Designing a minibinder against cyclic pyranopterin monophosphate synthase

The surface covered by this binder centred on one helix of bacterial cyclic pyranopterin monophosphate synthase. The helix displayed a row of nonpolar side chains bordered by arginine and lysine, and it was preceded by a glycine-containing loop. The binder was an 81-residue protein with four helices. All structures and binding outcomes described here are computed predictions, with no affinity measurements behind them.

Target sequence: MTAHLTHINSNGEAHMVDVSPKKETKRIAQAEGFISMKPETLALIESGETKKGDVLACARIAGIMAAKKTSDLIPLCHPLMLTNVEVTCQPHHPTSPDDACGIRVEATCALVGKTGVEMEALTAASVACLTVYDMCKAVDRGMEIQEVHLLHKEGGKSGTWDRKSENV

Starting binder sequence: GESEEEKKKRFLEIAVDILKKFFGDPSEDTLKQLEKLFKENKLPEIWEPFKDFLKNNYPDIDETLLKEIIKLFKSMMKKNQ

Computed backbone of the complex, before any changes:
């Protein structure tokens, strides 16, 4: 899988992709994550009665901050000037016995620039889920972070990608 | 009921807690600025000075993040009133 690095010097060393020749375009990416939990835990979050305060608000803030700090966490990403970061956290109540109870997180990142923002969206969704776990772990250590994946991206030479229309 | 001074103390405690959570321990200078802000302002007039304080001391806070922080703050203040 190392064969798709775009710039490798004569010593075989990986480098950040040089984006200087690329045109600035509008770039959008959307990612999601899900954190499963006991129904009692979800009820506690929805009531606002958790000892650590407003879980979903803290998760949204942490996700937004994480998107902005992605280059600090992902070594070959460079810093980006995001024009928009939105994180939503939606309680999900099961509709069938096989349906999980939990919080669905969606993150949307946008900029006008030379680089896509898929990693920023994925990082935001992941960190929002981690924040829910951290705040609620005393009452539900069994929570599981699931389904962290890209939903949609737009812009750049590769164009639009959409999970719903692709068999990935 | 909570007195004006009790509300200010709770606001200050919530502010310090939020700053520690999201931005690390505030510097001594930052804490002094925050304490001065509460001495010089009454609720509800404190919000615009507090927003300015955040932007001045944490320049990476953009409008989206600022809105979410203020929303969290208001939610925590309203729980008792």
């Amino acid at each position: 899988m190392t064969a798709h690095l775009t710039h490798i010097n004569s010593n075989g060393e990986a480098h950040m992709v040089d984006v200087s020749p690329k045109k600035e375009t509008k770039r959008i990416a959307q990612a999601e994550g899900f954190i499963s939990m006991k129904p009692e835990t979800l009820a506690l979050i929805e009531s606002g009665e958790t000892k650590k305060g407003d879980v979903l608000a803290c998760a949204r803030i942490a996700g937004i901050m994480a998107a902005k700090k992605t280059s600090d966490l992902i070594p070959l990403c460079h810093p980006l000037m995001l024009t928009n970061v939105e994180v939503t956290c939606q309680p999900h109540h099961p509709t069938s016995p096989d349906d999980a109870c939990g919080i669905r997180v969606e993150a949307t990142c946008a900029l006008v620039g030379k680089t896509g923002v898929e990693m920023e969206a994925l990082t935001a969704a992941s960190v929002a889920c981690l924040t829910v776990y951290d705040m609620c772990k005393a009452v539900d250590r069994g929570m599981e972070i699931q389904e962290v994946h890209l939903l949609h991206k737009e812009g750049g030479k590769s164009g639009t990608w959409d999970r719903k229309s692709e068999n990935v | 009921g909570e007195s004006e001074e009790e509300k200010k103390k709770r606001f200050l405690e919530i502010a310090v807690d939020i700053l520690k959570k999201f931005f690390g321990d505030p510097s001594e200078d930052t804490l002094k600025q925050l304490e001065k802000l509460f001495k010089e302002n009454k609720l509800p007039e404190i919000w615009e000075p507090f927003k300015d304080f955040l932007k001045n001391n944490y320049p990476d806070i953009d409008e989206t993040l600022l809105k979410e922080i203020i929303k969290l703050f208001k939610s925590m203040m309203k729980k008792n009133q």

At the outset, Phe22 and Phe23 in binder helix 1 and Leu65 and Leu72 in binder helix 4 covered the nonpolar row, made up of target Ala57, Cys58, Ile61, Ile64 and Met65. Binder Asp62 and Glu68 formed salt bridges with target Lys68 and Arg60, respectively. Each variant was made from, and compared with, the best binder so far, called the current lead.

1. The first variant carried phenylalanine in place of Ile69, a helix 4 residue that only grazed target Ile61. Predicted binding was improved, and the variant became the current lead. Phe69 rested against target Ile61, and binder Met76 gained contact with target Gly53. The aromatic ring probably spanned a gap that isoleucine had left open.

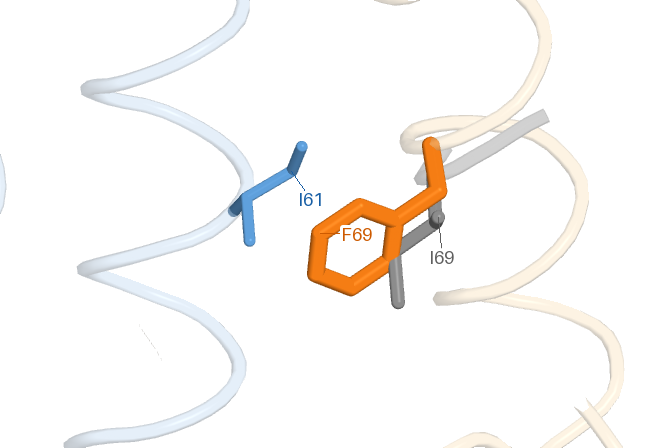
Phenylalanine in place of Ile69 beside target Ile61, with the old side chain gray, the new one orange and the target blue. Each close-up shows one of several predicted models, with close polar atoms joined by dashes; only those that persist from model to model count as bonds in the text.

2. Valine in place of Thr64 was combined with arginine in place of Lys79, both in helix 4. The threonine had lightly touched target Ile64 and Val85. The lysine had lain against target Gly48, Glu49 and Gly53 and hydrogen-bonded to the backbone of target Gly48 and Thr50. The pair was predicted to be beneficial, and both were kept. Val64 packed against target Ile64, while Arg79 retained the hydrogen bonds and the contact with target Gly53. A better nonpolar match at valine was a plausible cause, although neither mutation was tested alone.

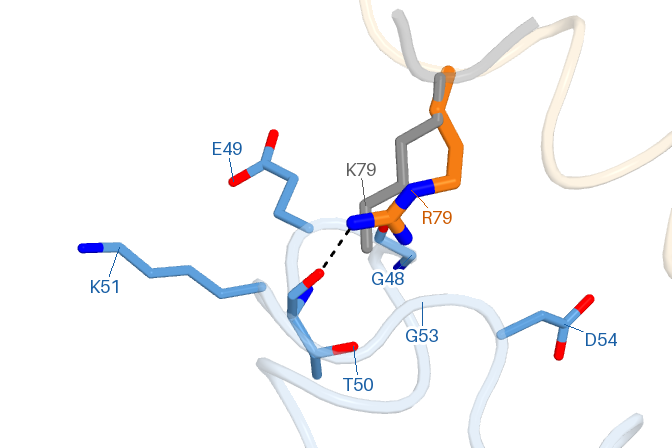
Arginine in place of Lys79, with target loop residues including Gly48, Thr50 and Gly53.

3. Tyrosine was introduced in place of Phe22, and glutamate in place of Leu65. Phe22 had covered target Cys58, Ile61, Ala62 and Met65, and Leu65 had met target Ile64 and Met65. Predicted affinity was much lower, and the binder could no longer be placed reliably on the target. Both mutations brought polar groups to a nonpolar surface, where shedding their water was likely to be costly.

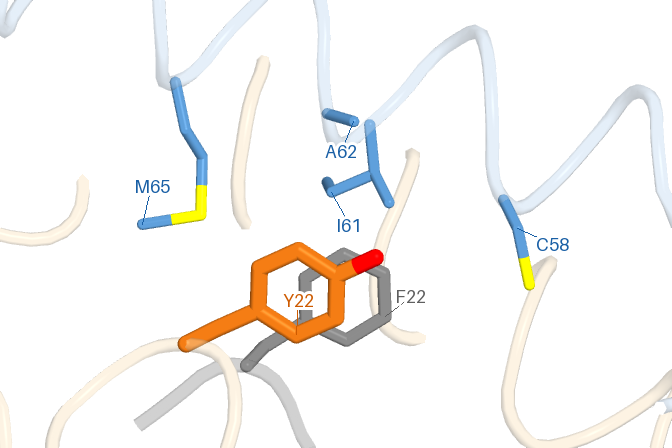
Tyrosine in place of Phe22, with target Cys58, Ile61, Ala62 and Met65.

4. Helix 4 received glutamine in place of Glu68 and methionine in place of Leu72. The glutamate had paired with target Arg60 and touched target Ile61, while the leucine had sat on target Ala57, Cys58 and Ile61. The combination was expected to hurt binding badly and was discarded. Gln68 lay against target Ile64 with no salt bridge, and Met72 missed target Cys58. Binder Ser75 lost its hydrogen bond to target Asp54, and binder Arg79 exchanged its backbone hydrogen bonds for a salt bridge to that aspartate. The losses apparently outweighed both this bridge and a new contact between binder Val64 and target Lys68.

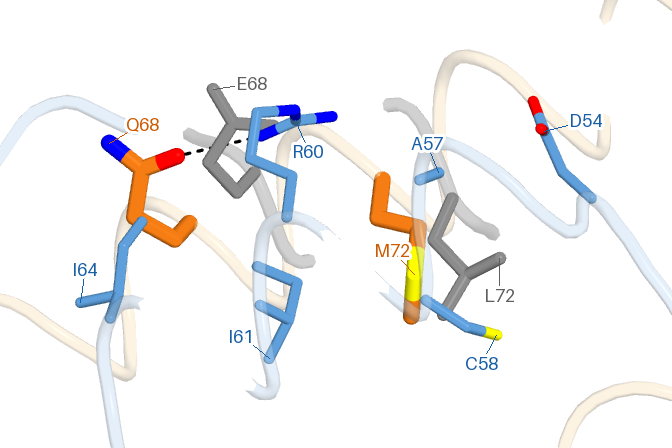
Methionine in place of Leu72 and glutamine in place of Glu68, with target residues including Cys58, Arg60 and Ile61.

5. This variant had tyrosine in place of Leu65, which contacted target Ile64 and Met65, and histidine in place of Phe69, which contacted target Ile61. Predicted binding was sharply reduced, and no dependable model of the complex emerged. The more polar rings may have suited the hydrophobic row poorly, in shape as well as chemistry.

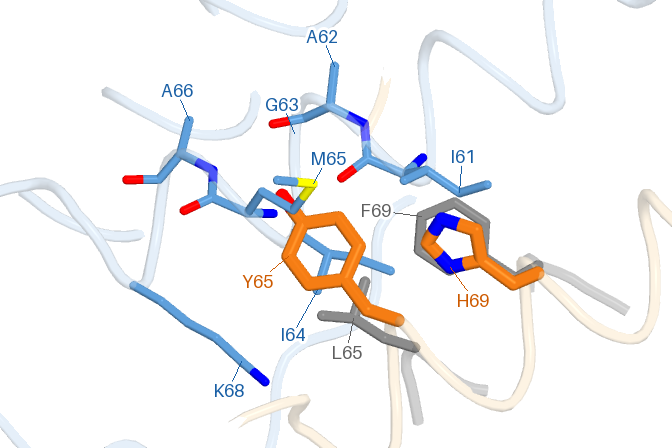
Tyrosine in place of Leu65 and histidine in place of Phe69, overlaid on the earlier pose near target Ile61, Ile64 and Met65.

6. Alanine in place of Asp62 accompanied arginine in place of Lys71. The aspartate, in a loop, had paired with target Lys68, and the lysine, in helix 4, had brushed target Arg60. Together they were predicted to be strongly deleterious. Ala62 made no lasting contact, and Arg71 put its positive charge near target Arg60. The binder shifted toward target Lys68 and Lys69, pulling its Phe22 off target Cys58 and Ile61 and its Phe23 off target Met65. Lost attraction and added repulsion may both have contributed.

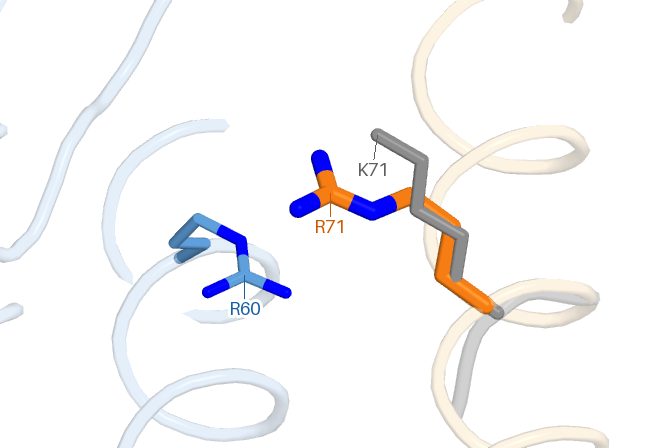
Arginine in place of Lys71, beside target Arg60.

7. Next came leucine in place of Asp62 and aspartate in place of Glu68, at the residues that paired with target Lys68 and Arg60. Predicted affinity was far lower, and the binding geometry was uncertain. Leucine could not form a salt bridge, and aspartate, one carbon shorter than glutamate, may have fallen short of its partner.

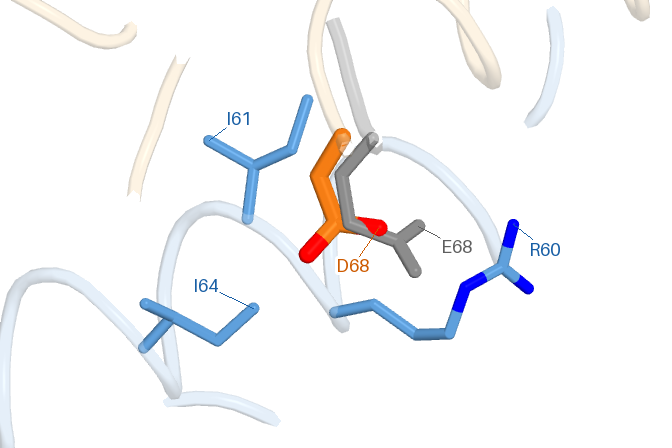
Aspartate in place of Glu68, with target Arg60, Ile61 and Ile64.

8. A single mutation put valine in place of Leu72, over target Ala57, Cys58 and Ile61. It was predicted to be highly damaging. Val72 no longer reached target Cys58. Further along helix 4, Ser75, Met76 and Arg79 lost their respective links to target Asp54, Gly53 and Gly48, suggesting that leucine's shape helped seat the end of this helix against the target loop.

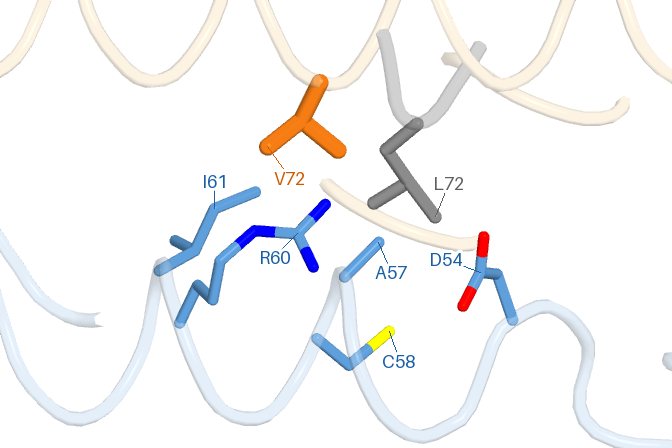
Valine in place of Leu72, with target residues including Ala57, Cys58 and Ile61.

9. Glutamine in place of Phe23 was paired with tryptophan in place of Lys71. The phenylalanine had leaned on target Met65, whereas the lysine had scarcely reached target Arg60. Predicted binding was greatly reduced, leaving no trustworthy arrangement to inspect. Uncovering the target methionine was one possible cause, but an effect of the bulky tryptophan could not be excluded.

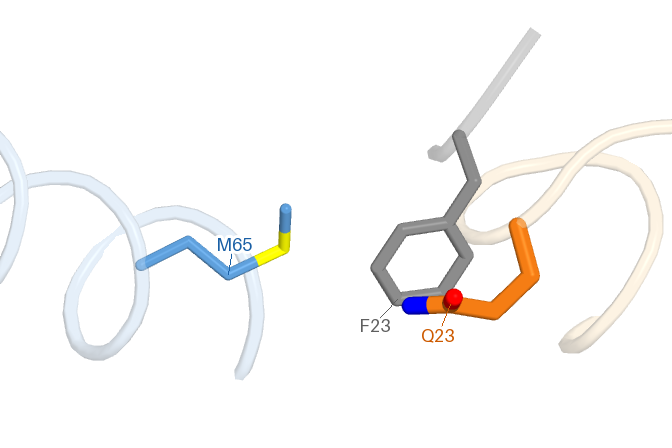
Glutamine in place of Phe23, beside target Met65.

10. Leucine was tried in place of Phe69, whose ring lay on target Ile61. The mutation was expected to hurt considerably, so phenylalanine stayed. Leu69 still packed against the same residue, and the contacts therefore did not explain the result. Taken with the original isoleucine, it suggested that an aromatic ring filled this site better than a branched aliphatic chain.

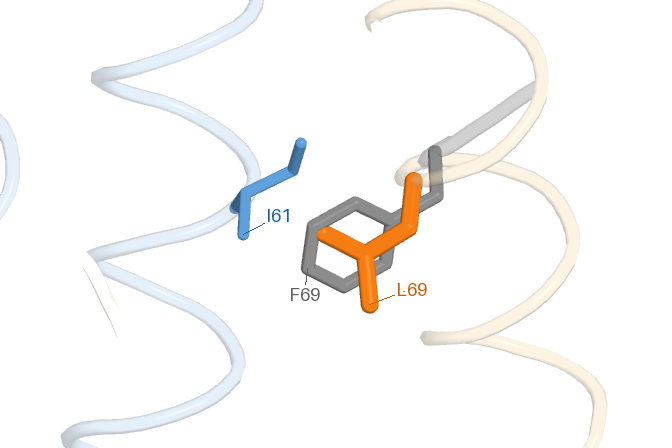
Leucine in place of Phe69, beside target Ile61.

11. Tryptophan was used in place of both Phe23, which touched target Met65, and Leu72, which touched target Ala57, Cys58 and Ile61. Predicted affinity was much lower than that of the current lead. Trp72 kept the leucine's partners, but Trp23 only skimmed target Met65. Binder Phe22 left target Ala62, and the hydrogen bonds to target Asp54 and Thr50 disappeared. The larger rings probably propped the surfaces apart.

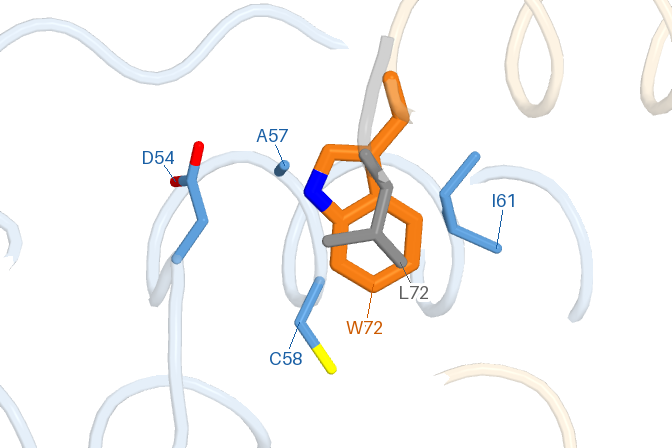
Tryptophan in place of Leu72, with target Asp54, Ala57, Cys58 and Ile61.

12. In helix 1, leucine stood in place of Phe22, which had spanned target Cys58, Ile61, Ala62 and Met65. This mutation alone was predicted to be severely deleterious, and the binder had no well-defined position. Hydrophobicity was apparently insufficient without the breadth of the phenyl ring.

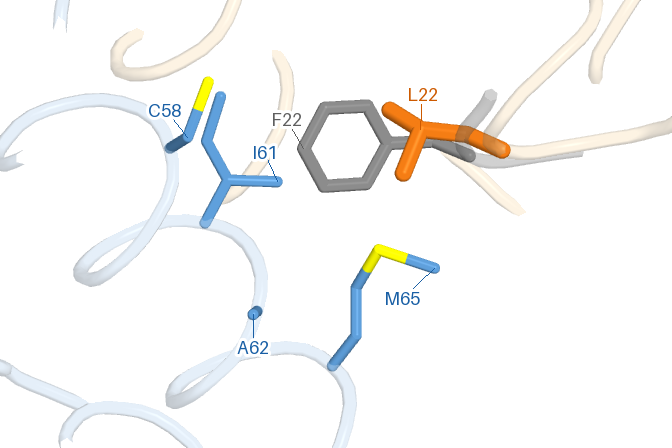
Leucine in place of Phe22, with target Cys58, Ile61, Ala62 and Met65.

13. Four mutations came together: lysine in place of Val16, glutamine in place of Glu48, and glutamate in place of both Asp60 and Met76. The first two sites, in helices 1 and 3, had no stable target contact. Asp60, in a loop, had grazed target Lys68, and Met76 had rested on target Gly53. The set was predicted to be advantageous, and all four entered the current lead. Glu60 formed a salt bridge with target Lys69, while Glu76 stayed on target Gly53 and hydrogen-bonded to the backbone of target Asp54. Binder Lys16 and Gln48 remained out of contact. The new polar interactions offered a likely explanation, though no single mutation could be credited.

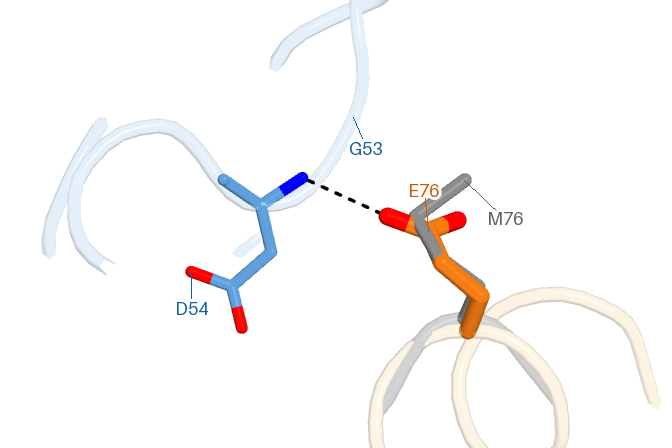
Glutamate in place of Met76, with target Gly53 and Asp54.

14. Helix 4 took alanine in place of Leu65, arginine in place of Phe69, histidine in place of Ser75 and aspartate in place of Glu76. The leucine and phenylalanine had together covered target Ile61, Ile64 and Met65, and the serine and glutamate had hydrogen-bonded to target Asp54. Predicted binding was steeply reduced, with no convincing docked structure. Lost nonpolar packing, a charge facing target Ile61 and disturbed hydrogen bonds could each have played a part.

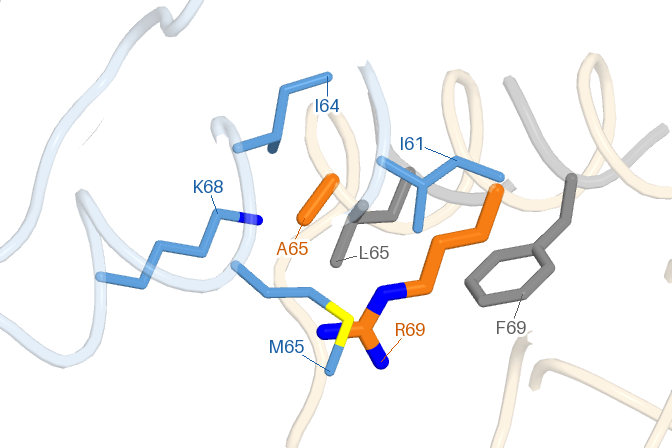
Alanine in place of Leu65 and arginine in place of Phe69, overlaid on the earlier pose near target Ile61, Ile64, Met65 and Lys68.

15. Another variant combined tryptophan in place of Phe22, glutamate in place of Asp62, phenylalanine in place of Leu65 and aspartate in place of Glu76. Phe22 and Leu65 had lain on the nonpolar row, Asp62 had paired with target Lys68, and Glu76 had met target Gly53 and Asp54. These mutations were predicted to be very damaging, and the complex could not be modelled with confidence. Each preserved charge or nonpolar character, so altered size and reach were the probable difficulty.

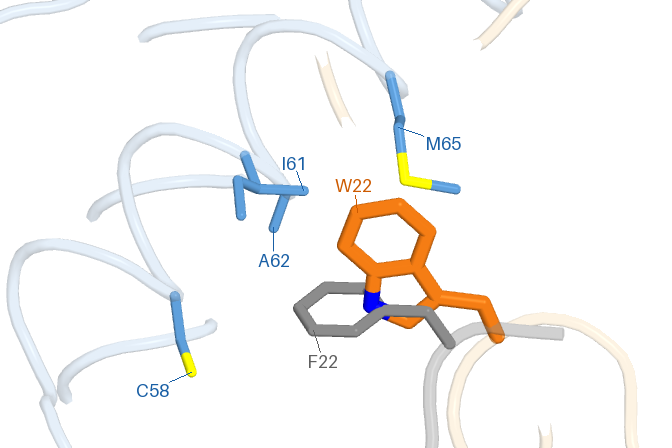
Tryptophan in place of Phe22, overlaid on the earlier pose near target Cys58, Ile61, Ala62 and Met65.

16. Glutamate in place of Asp25, in a loop, was joined by methionine in place of Lys55, in helix 3. Neither original residue had touched the target consistently. Predicted binding was essentially unchanged, and the current lead was retained. The new side chains also lacked steady contacts, which presumably explained the indifference.

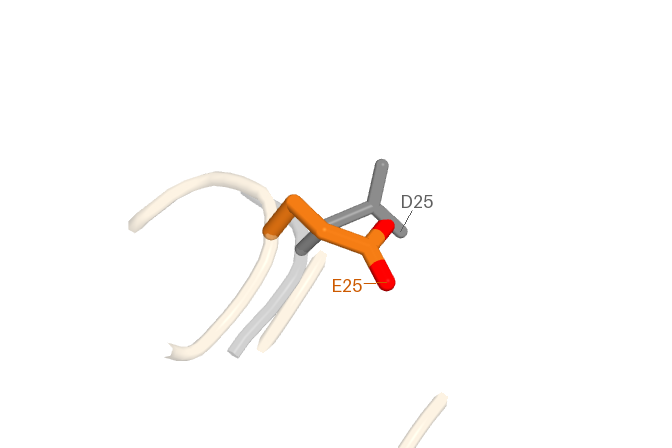
Glutamate in place of Asp25, with no target residue close enough to draw.

17. Arginine was placed in helix 2 in place of Lys32, which had no persistent partner on the target. The mutation was predicted to be about neutral and was not carried forward. Arg32 likewise stayed off the interface, where exchanging one positive side chain for another probably mattered little.

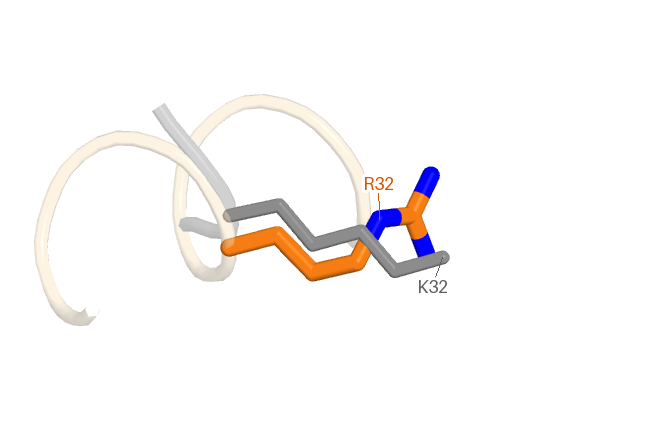
Arginine in place of Lys32, with no target residue near enough to show.

The best design was variant 13, whose predicted binding was greatly improved over the start and whose interface was modelled with confidence. Its mutations had introduced Lys16, Gln48, Glu60, Val64, Phe69, Glu76 and Arg79.

Final binder sequence: GESEEEKKKRFLEIAKDILKKFFGDPSEDTLKQLEKLFKENKLPEIWQPFKDFLKNNYPEIDEVLLKEFIKLFKSEMKRNQ

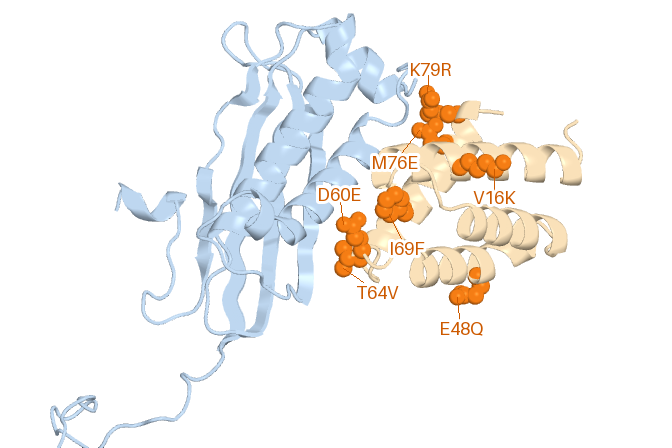
The final complex, with the target pale blue, the binder pale orange and the side chains that differ from the start as orange spheres.

The predictions favored a closely fitted nonpolar centre over target Ala57, Cys58, Ile61, Ile64 and Met65. The binder supplied it with phenylalanines at positions 22, 23 and 69, leucines at 65 and 72, and valine at 64. The evidence was clearest for Phe22, Phe69 and Leu72, where a smaller hydrophobic residue alone sharply reduced predicted binding.

Around that centre, the predictions favored acidic side chains at binder positions 60, 62 and 68, facing target Lys69, Lys68 and Arg60, respectively. They also favored hydrogen bonds from binder Ser75, Glu76 and Arg79 to the target loop from Gly48 to Asp54. On the less direct evidence of combined mutations, the changes to avoid were polar or oversized residues in the centre, loss of the acidic partners, and positive charge close to target Arg60.